# Side-chain substitutions in a minibinder against a Trifolium reverse transcriptase zinc-binding domain-containing protein

The surface that the binder covers is largely helical, with aromatic and aliphatic side chains interspersed among basic ones and a few loop residues completing the site. It belongs to a reverse transcriptase zinc-binding domain-containing protein from Trifolium.

Target sequence: MRASARNVKARKGFLMIWHATLWSLWKARNGAIFANGSFIPKVIVDEIKVMSWKWSLARLKVSPCLFYEWTWDPGDCLQR

The starting binder has 80 residues in four helices: MSSKAKEFLKELKELVEEVMGSKEDYEALEYMLEVVEEILENPLTLTEDEMIAIMEKFAEKGLITEDEVEDFKEFLRENQ

Predicted complex (target, then binder):
Amino acid sequence: MRASARNVKARKGFLMIWHATLWSLWKARNGAIFANGSFIPKVIVDEIKVMSWKWSLARLKVSPCLFYEWTWDPGDCLQR
Amino acid sequence: MSSKAKEFLKELKELVEEVMGSKEDYEALEYMLEVVEEILENPLTLTEDEMIAIMEKFAEKGLITEDEVEDFKEFLRENQ
Repeated sequence: MRASARNVKARKGFLMIWHATLWSLWKARNGAIFANGSFIPKVIVDEIKVMSWKWSLARLKVSPCLFYEWTWDPGDCLQR
Repeated sequence: MSSKAKEFLKELKELVEEVMGSKEDYEALEYMLEVVEEILENPLTLTEDEMIAIMEKFAEKGLITEDEVEDFKEFLRENQ
């Protein structure tokens, strides 16, 4: 079955987002964002998209998309 | 759990589902969301060591590989 190749790409996408999520939450903790009530979910999600794209370039040496394509539709980029 | 935390979890879940292409890798997503919920309830506990411990637990569950844990550790060192 060809599902294993798709599952590998899905796992890479998951990993990219997960690394960026942990880092972004840690950074927000350092800024006391959760304690001050300045927590803005969409802003942090946008940061996660940026950091995941940067991580893919730095670590995987794979740039399946240009940055604007990644921010528009990251799932499409991973399916190329 | 606060309404902002619920909004963040919803936005994060939608982003992860987009990059994975389906909900069929449900175990990894569900565990990720449980971990993020715990972080949002106690954000000061999210230290560098705790981030590493979280990733090591994912590897123990077979959700990621040990090489991917090492990649995360290098990511943290680069962004210190």

All structures and effects on binding described here are computed, so they are plausible estimates rather than measurements. Each step modifies the best design so far, called the parent, and is judged against it.

## E18N+E68M+E74Q

What happens to predicted binding with E18N+E68M+E74Q is that it stays put. In the binder's first helix, Asn18 keeps the contact with target Pro74 while removing a negative charge near target Asp73. In the fourth helix, Met68 and Gln74 give up salt bridges to target Arg11 and Arg59, respectively. Relief of repulsion may offset the lost attraction, and the parent is retained.

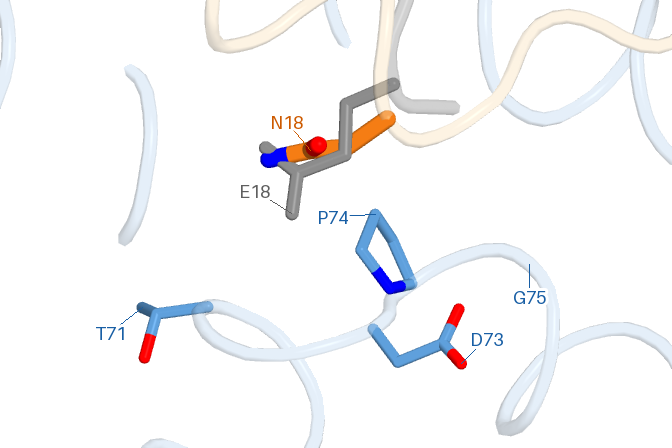
E18N, with the old side chain in gray, the new one in orange, and target Thr71, Asp73, Pro74 and Gly75 in blue. Here and below, any dashes link polar atoms that lie close in one sampled model; the discussion ignores those that don't recur across predictions.

## A5T+E11G

With A5T+E11G, modelled binding holds steady. Both positions lie in the binder's first helix: Thr5 loses alanine's marginal contact with target Phe39, and Gly11 forfeits a salt bridge to target Lys42. That bridge appears dispensable here, but neither substitution is kept.

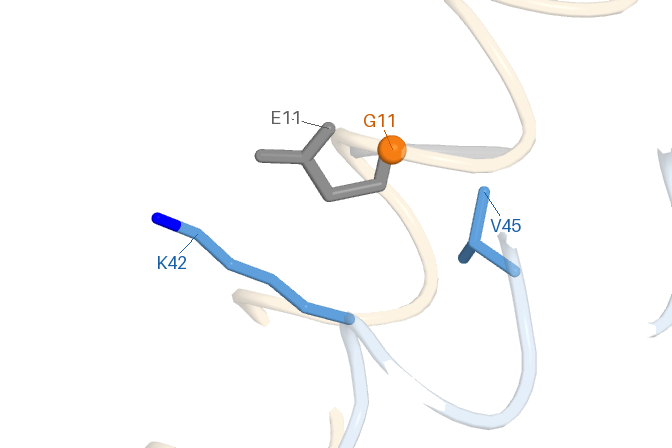
E11G beside target Lys42 and Val45.

## L40V+E68D

The binder bearing L40V+E68D is predicted to perform like the parent, which stays in place. In the second helix, Val40 meets target Phe39 where leucine meets target Phe34. Binder Asp68, although shorter than glutamate, preserves both the salt bridge to target Arg11 and the contact with target Leu15.

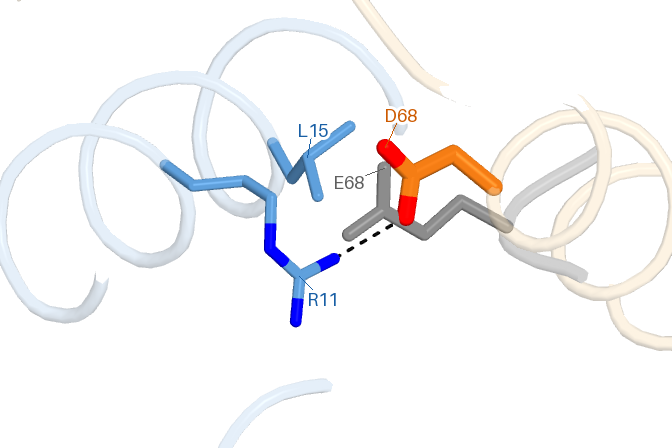
E68D beside target Arg11 and Leu15.

## M55D+E68D

Computationally, the binder carrying M55D+E68D binds more favorably than the parent and replaces it. Met55, in the binder's third helix, lies against target Trp18 and Leu22. Aspartate keeps the Leu22 contact and forms hydrogen bonds to target Trp18 and His19, whose ring nitrogens offer polar partners within a hydrophobic patch. Binder Asp68 still touches target Leu15 but here loses its salt bridge. The new hydrogen bonds are a plausible source of the gain, although M55D is not tested alone.

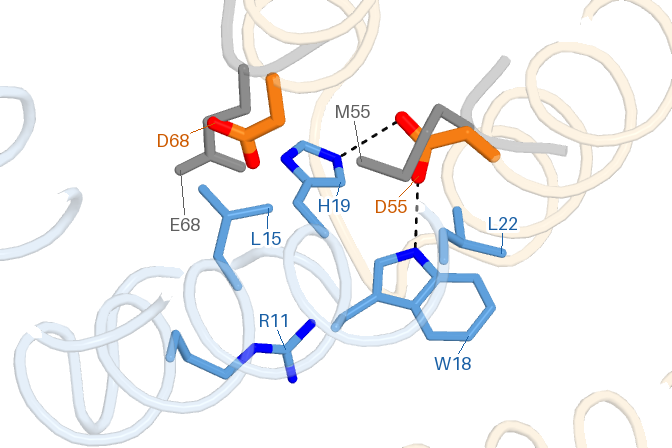
M55D+E68D among target Arg11, Leu15, Trp18, His19 and Leu22.

## L46M+L76N

The effect of L46M+L76N is to leave predicted binding about where it was. In a binder loop, Met46 stays against target Trp26, leaves target Leu25, and makes backbone hydrogen bonds to target Trp26 and Asn30. In the fourth helix, Asn76 hydrogen-bonds to target Trp23, while binder Phe75 loses contact with that ring. Polar gains may balance packing losses, and the pair is set aside.

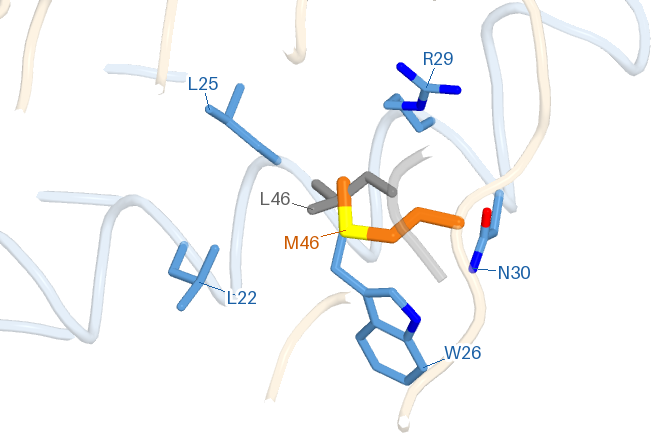
L46M near target Leu22, Leu25, Trp26, Arg29 and Asn30.

## F8L+F58L

With F8L+F58L, predicted binding weakens, so the parent stands. Phe8, in the binder's first helix, spans a hydrophobic patch, and leucine retains target Phe39, Pro41 and Ile44 but no longer reaches Leu25, Val45 or Ile48. In the third helix, Leu58 keeps target Trp18 and loses target Phe14. Reduced nonpolar coverage is a likely cause, though this step cannot apportion it between the positions.

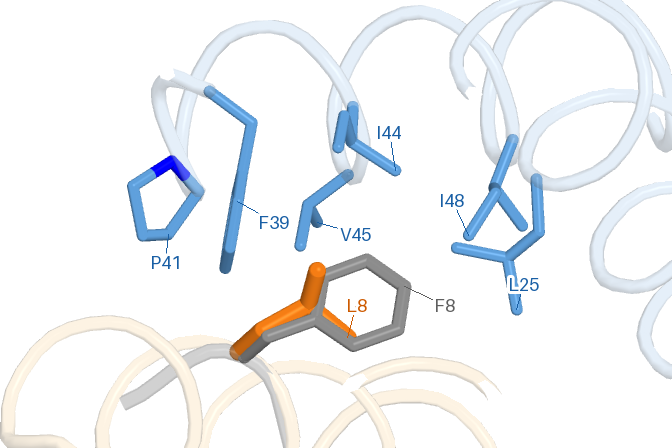
F8L amid target Leu25, Phe39, Pro41, Ile44, Val45 and Ile48.

## E48D+F58Y

The binder bearing E48D+F58Y is expected to underperform the parent and is not kept. In its third helix, Asp48 adds a hydrogen bond to target Trp26, and Tyr58 touches target Phe14 and Trp18 just as phenylalanine does. These contacts do not explain the decline. Placing a hydroxyl among aromatic rings might carry a desolvation cost, but that is conjecture.

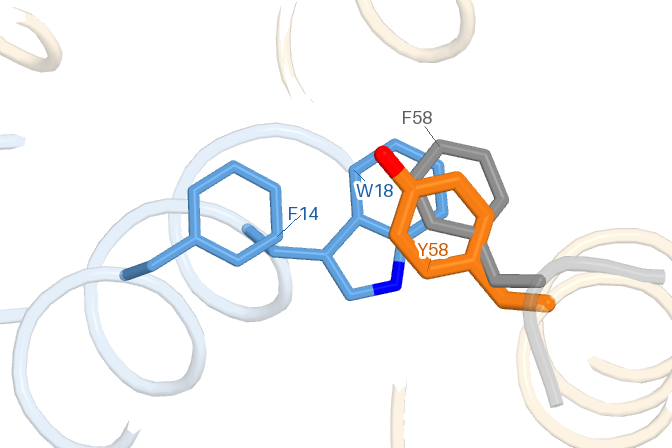
F58Y beside target Phe14 and Trp18.

## F8L+D25Q+D71E

In the computed comparison, the binder carrying F8L+D25Q+D71E binds better than the parent, and all three substitutions go forward. Binder Leu8 covers less than phenylalanine, contacting target Pro41, Ile44 and Val45. Gln25, in the second helix, only grazes target Asn7, Ala10 and now Arg11, while Glu71, in the fourth, remains at the fringe of target Arg59.

Elsewhere, binder Glu11 gains a salt bridge to target Lys49 and binder Lys4 releases target Phe39, suggesting that the first helix settles differently. No single contact clearly accounts for the gain, but position 8 evidently need not be aromatic.

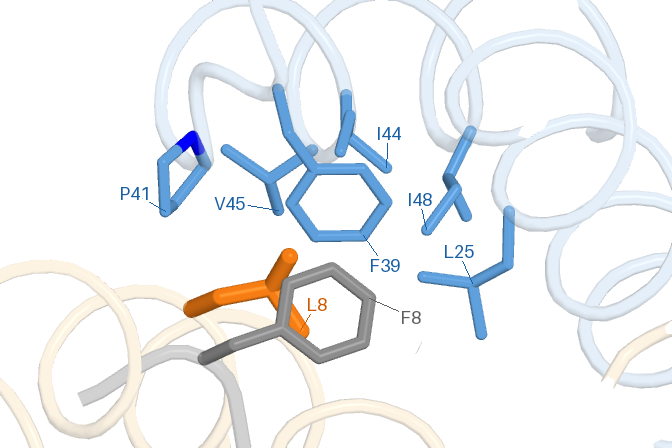
F8L with target Leu25, Phe39, Pro41, Ile44, Val45 and Ile48.

## V19A+L46F+E48I

What V19A+L46F+E48I does to predicted binding is lower it. Val19, in the binder's first helix, touches target Ala10, Gly13, Pro74 and Leu78, whereas alanine reaches only Pro74. Binder Phe46 adds contact with target Leu22 and a backbone hydrogen bond to target Arg29, and binder Ile48 stays against target Trp26. Space left by the smaller alanine may contribute, although its companions cannot be excluded. None is retained.

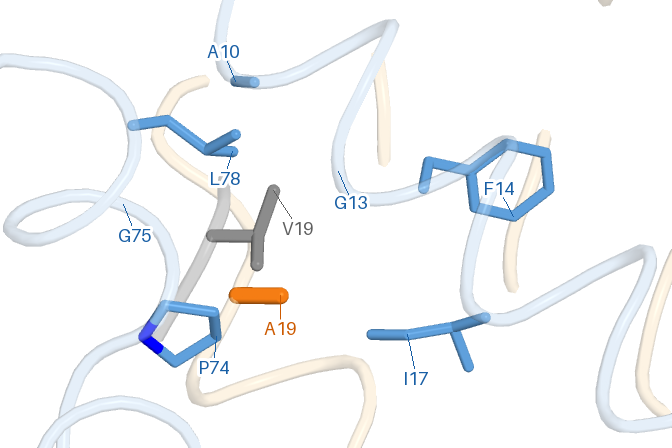
V19A among target residues including Ala10, Gly13, Pro74 and Leu78.

## L15R+E48I

With L15R+E48I, modelled binding weakens and the parent is unchanged. The binder's Leu15, in the first helix, rests against target Ile17 and Pro74. Arginine exchanges these contacts for hydrogen bonds to the backbone of target Trp70 and Thr71, bringing its positive charge close to target Lys49. Repulsion and lost packing may outweigh the new bonds. Binder Ile48 again keeps the contact with target Trp26, and its share is unresolved.

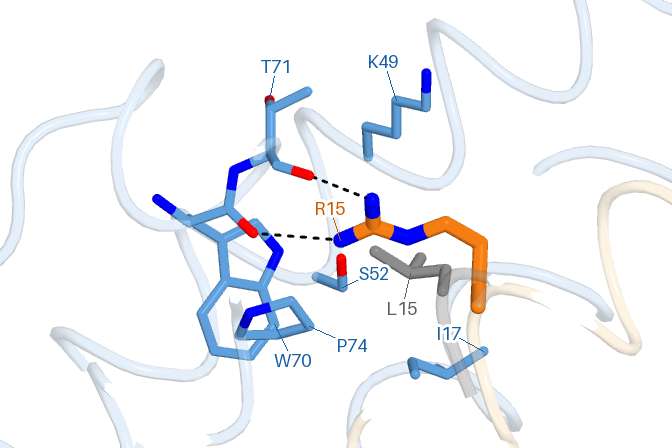
L15R near target Ile17, Lys49, Trp70, Thr71 and Pro74.

## E18K+F75I

The binder bearing E18K+F75I is predicted to outperform the parent and succeeds it. Binder Lys18 removes the like-charge pairing with target Asp73, keeps the contacts with target Pro74 and Gly75, and adds a hydrogen bond to the backbone of target Trp72. Binder Ile75 stays on target Trp55 while trading target Trp23 for Arg59. Better charge complementarity and altered fourth-helix packing could each contribute.

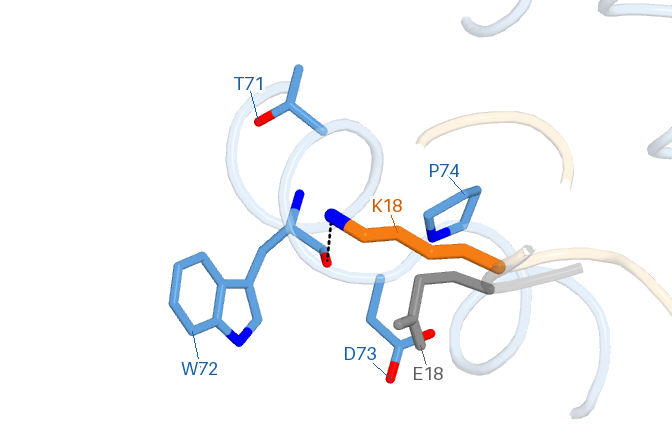
E18K beside target Thr71, Trp72, Asp73 and Pro74.

## K4N+V16L

Computationally, the binder carrying K4N+V16L binds comparably to the parent and is not adopted. In the first helix, Asn4 hydrogen-bonds to the backbone of target Phe39 in place of target Ser38, and Leu16 adds target Ile17 to the existing Phe14 contact. Binder Lys18 meanwhile loses its hydrogen bonds to target Trp72 and Gly75, which may cancel any benefit.

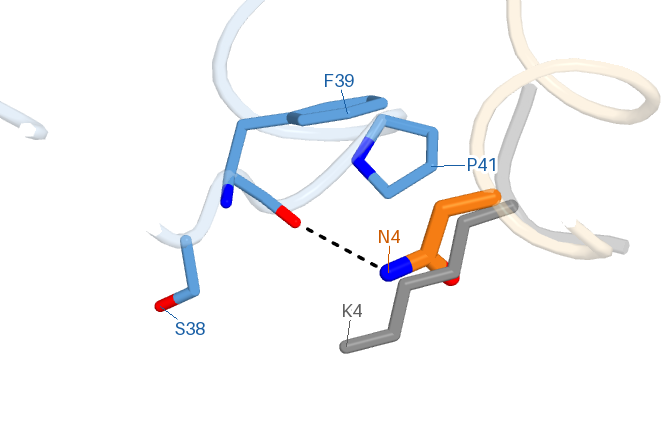
K4N beside target Ser38, Phe39 and Pro41.

## L12V+L15R

The consequence of L12V+L15R is that predicted binding goes down, and the pair is dropped. In the first helix, Val12 touches target Thr21 instead of Ile48. Binder Arg15 again leaves target Ile17, bonds to the target backbone and approaches target Lys49. A repeated decline with a different companion strengthens the inference that arginine suits this position poorly.

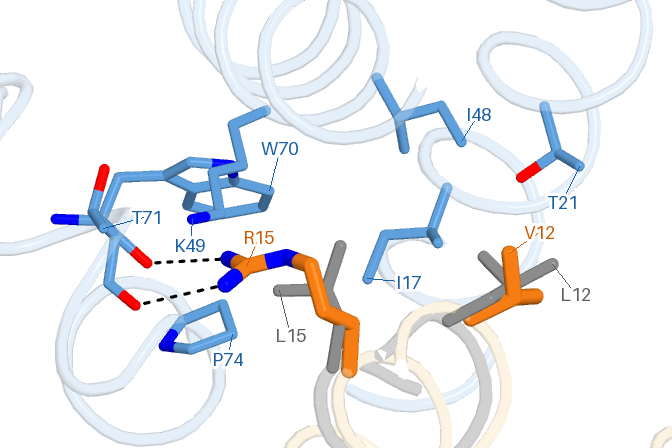
L12V+L15R among target residues including Ile17, Thr21, Ile48 and Lys49.

## L15R+L46F

With L15R+L46F, binding is expected to weaken, and the parent remains. Binder Phe46 gains target Leu22 and Leu25, and its backbone hydrogen bonding moves from target Trp26 and Asn30 to Arg29. Binder Arg15 once more sits near target Lys49. The broader loop packing does not rescue the design, though phenylalanine's own effect is unknown.

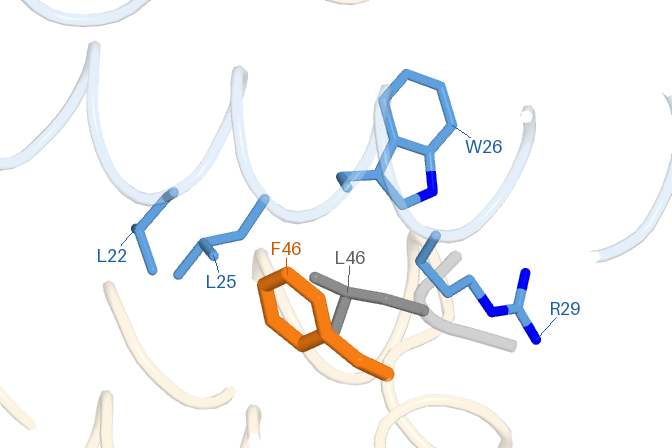
L46F beside target Leu22, Leu25, Trp26 and Arg29.

## Q25Y+I75M

The binder bearing Q25Y+I75M falls short of the parent in predicted binding and is discarded. Its Tyr25 replaces glancing contacts with packing against target Arg11 and a hydrogen bond to the backbone of target Asn7. Its Met75, like isoleucine, touches target Trp55 and Arg59. These local contacts leave the decline unexplained, although the first helix also loses contacts with target Phe39 and Pro41.

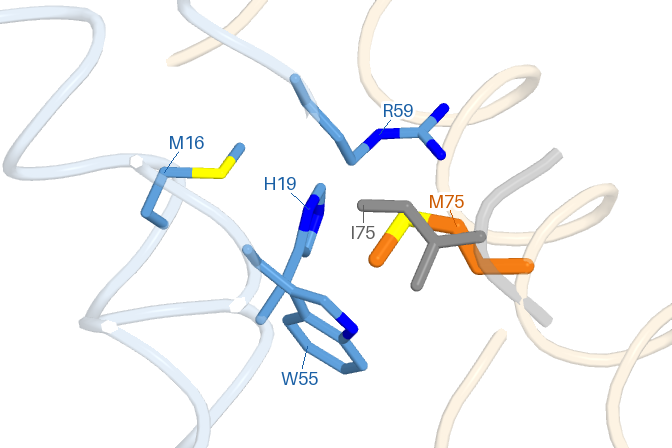
I75M near target Met16, His19, Trp55 and Arg59.

## K4I+L40Q

By computation, the binder carrying K4I+L40Q binds less favorably than the parent, which is retained. Binder Ile4 keeps target Pro41 but loses target Phe39 and the hydrogen bond to target Ser38. Binder Gln40 keeps target Phe39 but loses Phe34. Both substitutions thin the contacts around the same target loop, and either could be responsible.

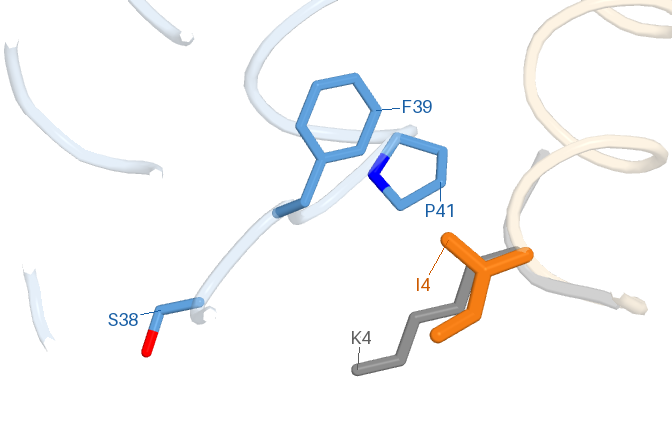
K4I beside target Ser38, Phe39 and Pro41.

## The design carrying F8L+E18K+D25Q+M55D+E68D+D71E+F75I

The best design overall combines M55D+E68D, F8L+D25Q+D71E and E18K+F75I. It is predicted to bind far better than the starting binder, and its interface is modelled with confidence.

Final sequence: MSSKAKELLKELKELVEKVMGSKEQYEALEYMLEVVEEILENPLTLTEDEMIAIDEKFAEKGLITEDDVEEFKEILRENQ

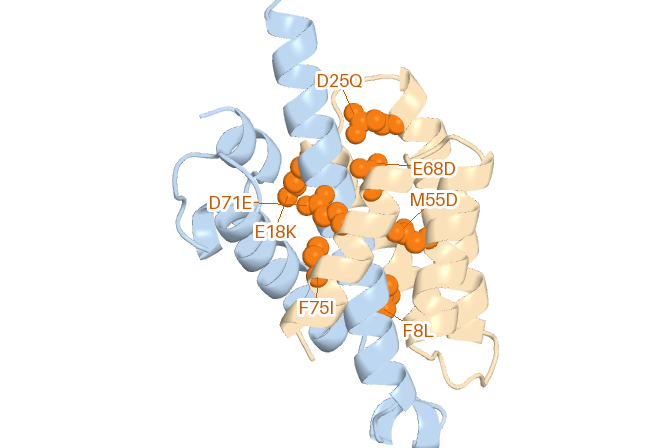
The final complex, with the target in pale blue, the binder in pale orange, and side chains that differ from the start as orange spheres.

The predictions favor a broad hydrophobic face. Binder Leu8 and Leu12 cover the target patch around Phe39, Ile44 and Ile48, while binder Leu15, Val16 and Val19 cover target Phe14 and Ile17. Binder Met32, Ile54 and Phe58 surround target Trp18, and binder Leu40 and Leu46 meet target Phe34 and Trp26, respectively.

They also favor polar groups with specific partners: aspartate at binder position 55 for target Trp18 and His19, lysine at 18 near target Asp73, and a hydrogen-bond donor at 4. In the fourth helix, acidic side chains at 68, 71, 74 and 78 complement target Arg11 and Arg59, with binder Ile75 against target Trp55.

The clearest feature to avoid is arginine at binder position 15, beside target Lys49. Designs that shrink binder Val19, replace its Phe58, or carry Q25Y+I75M or K4I+L40Q are also predicted to fare worse. Because every substitution is tested alongside others, these preferences remain inferences about individual positions.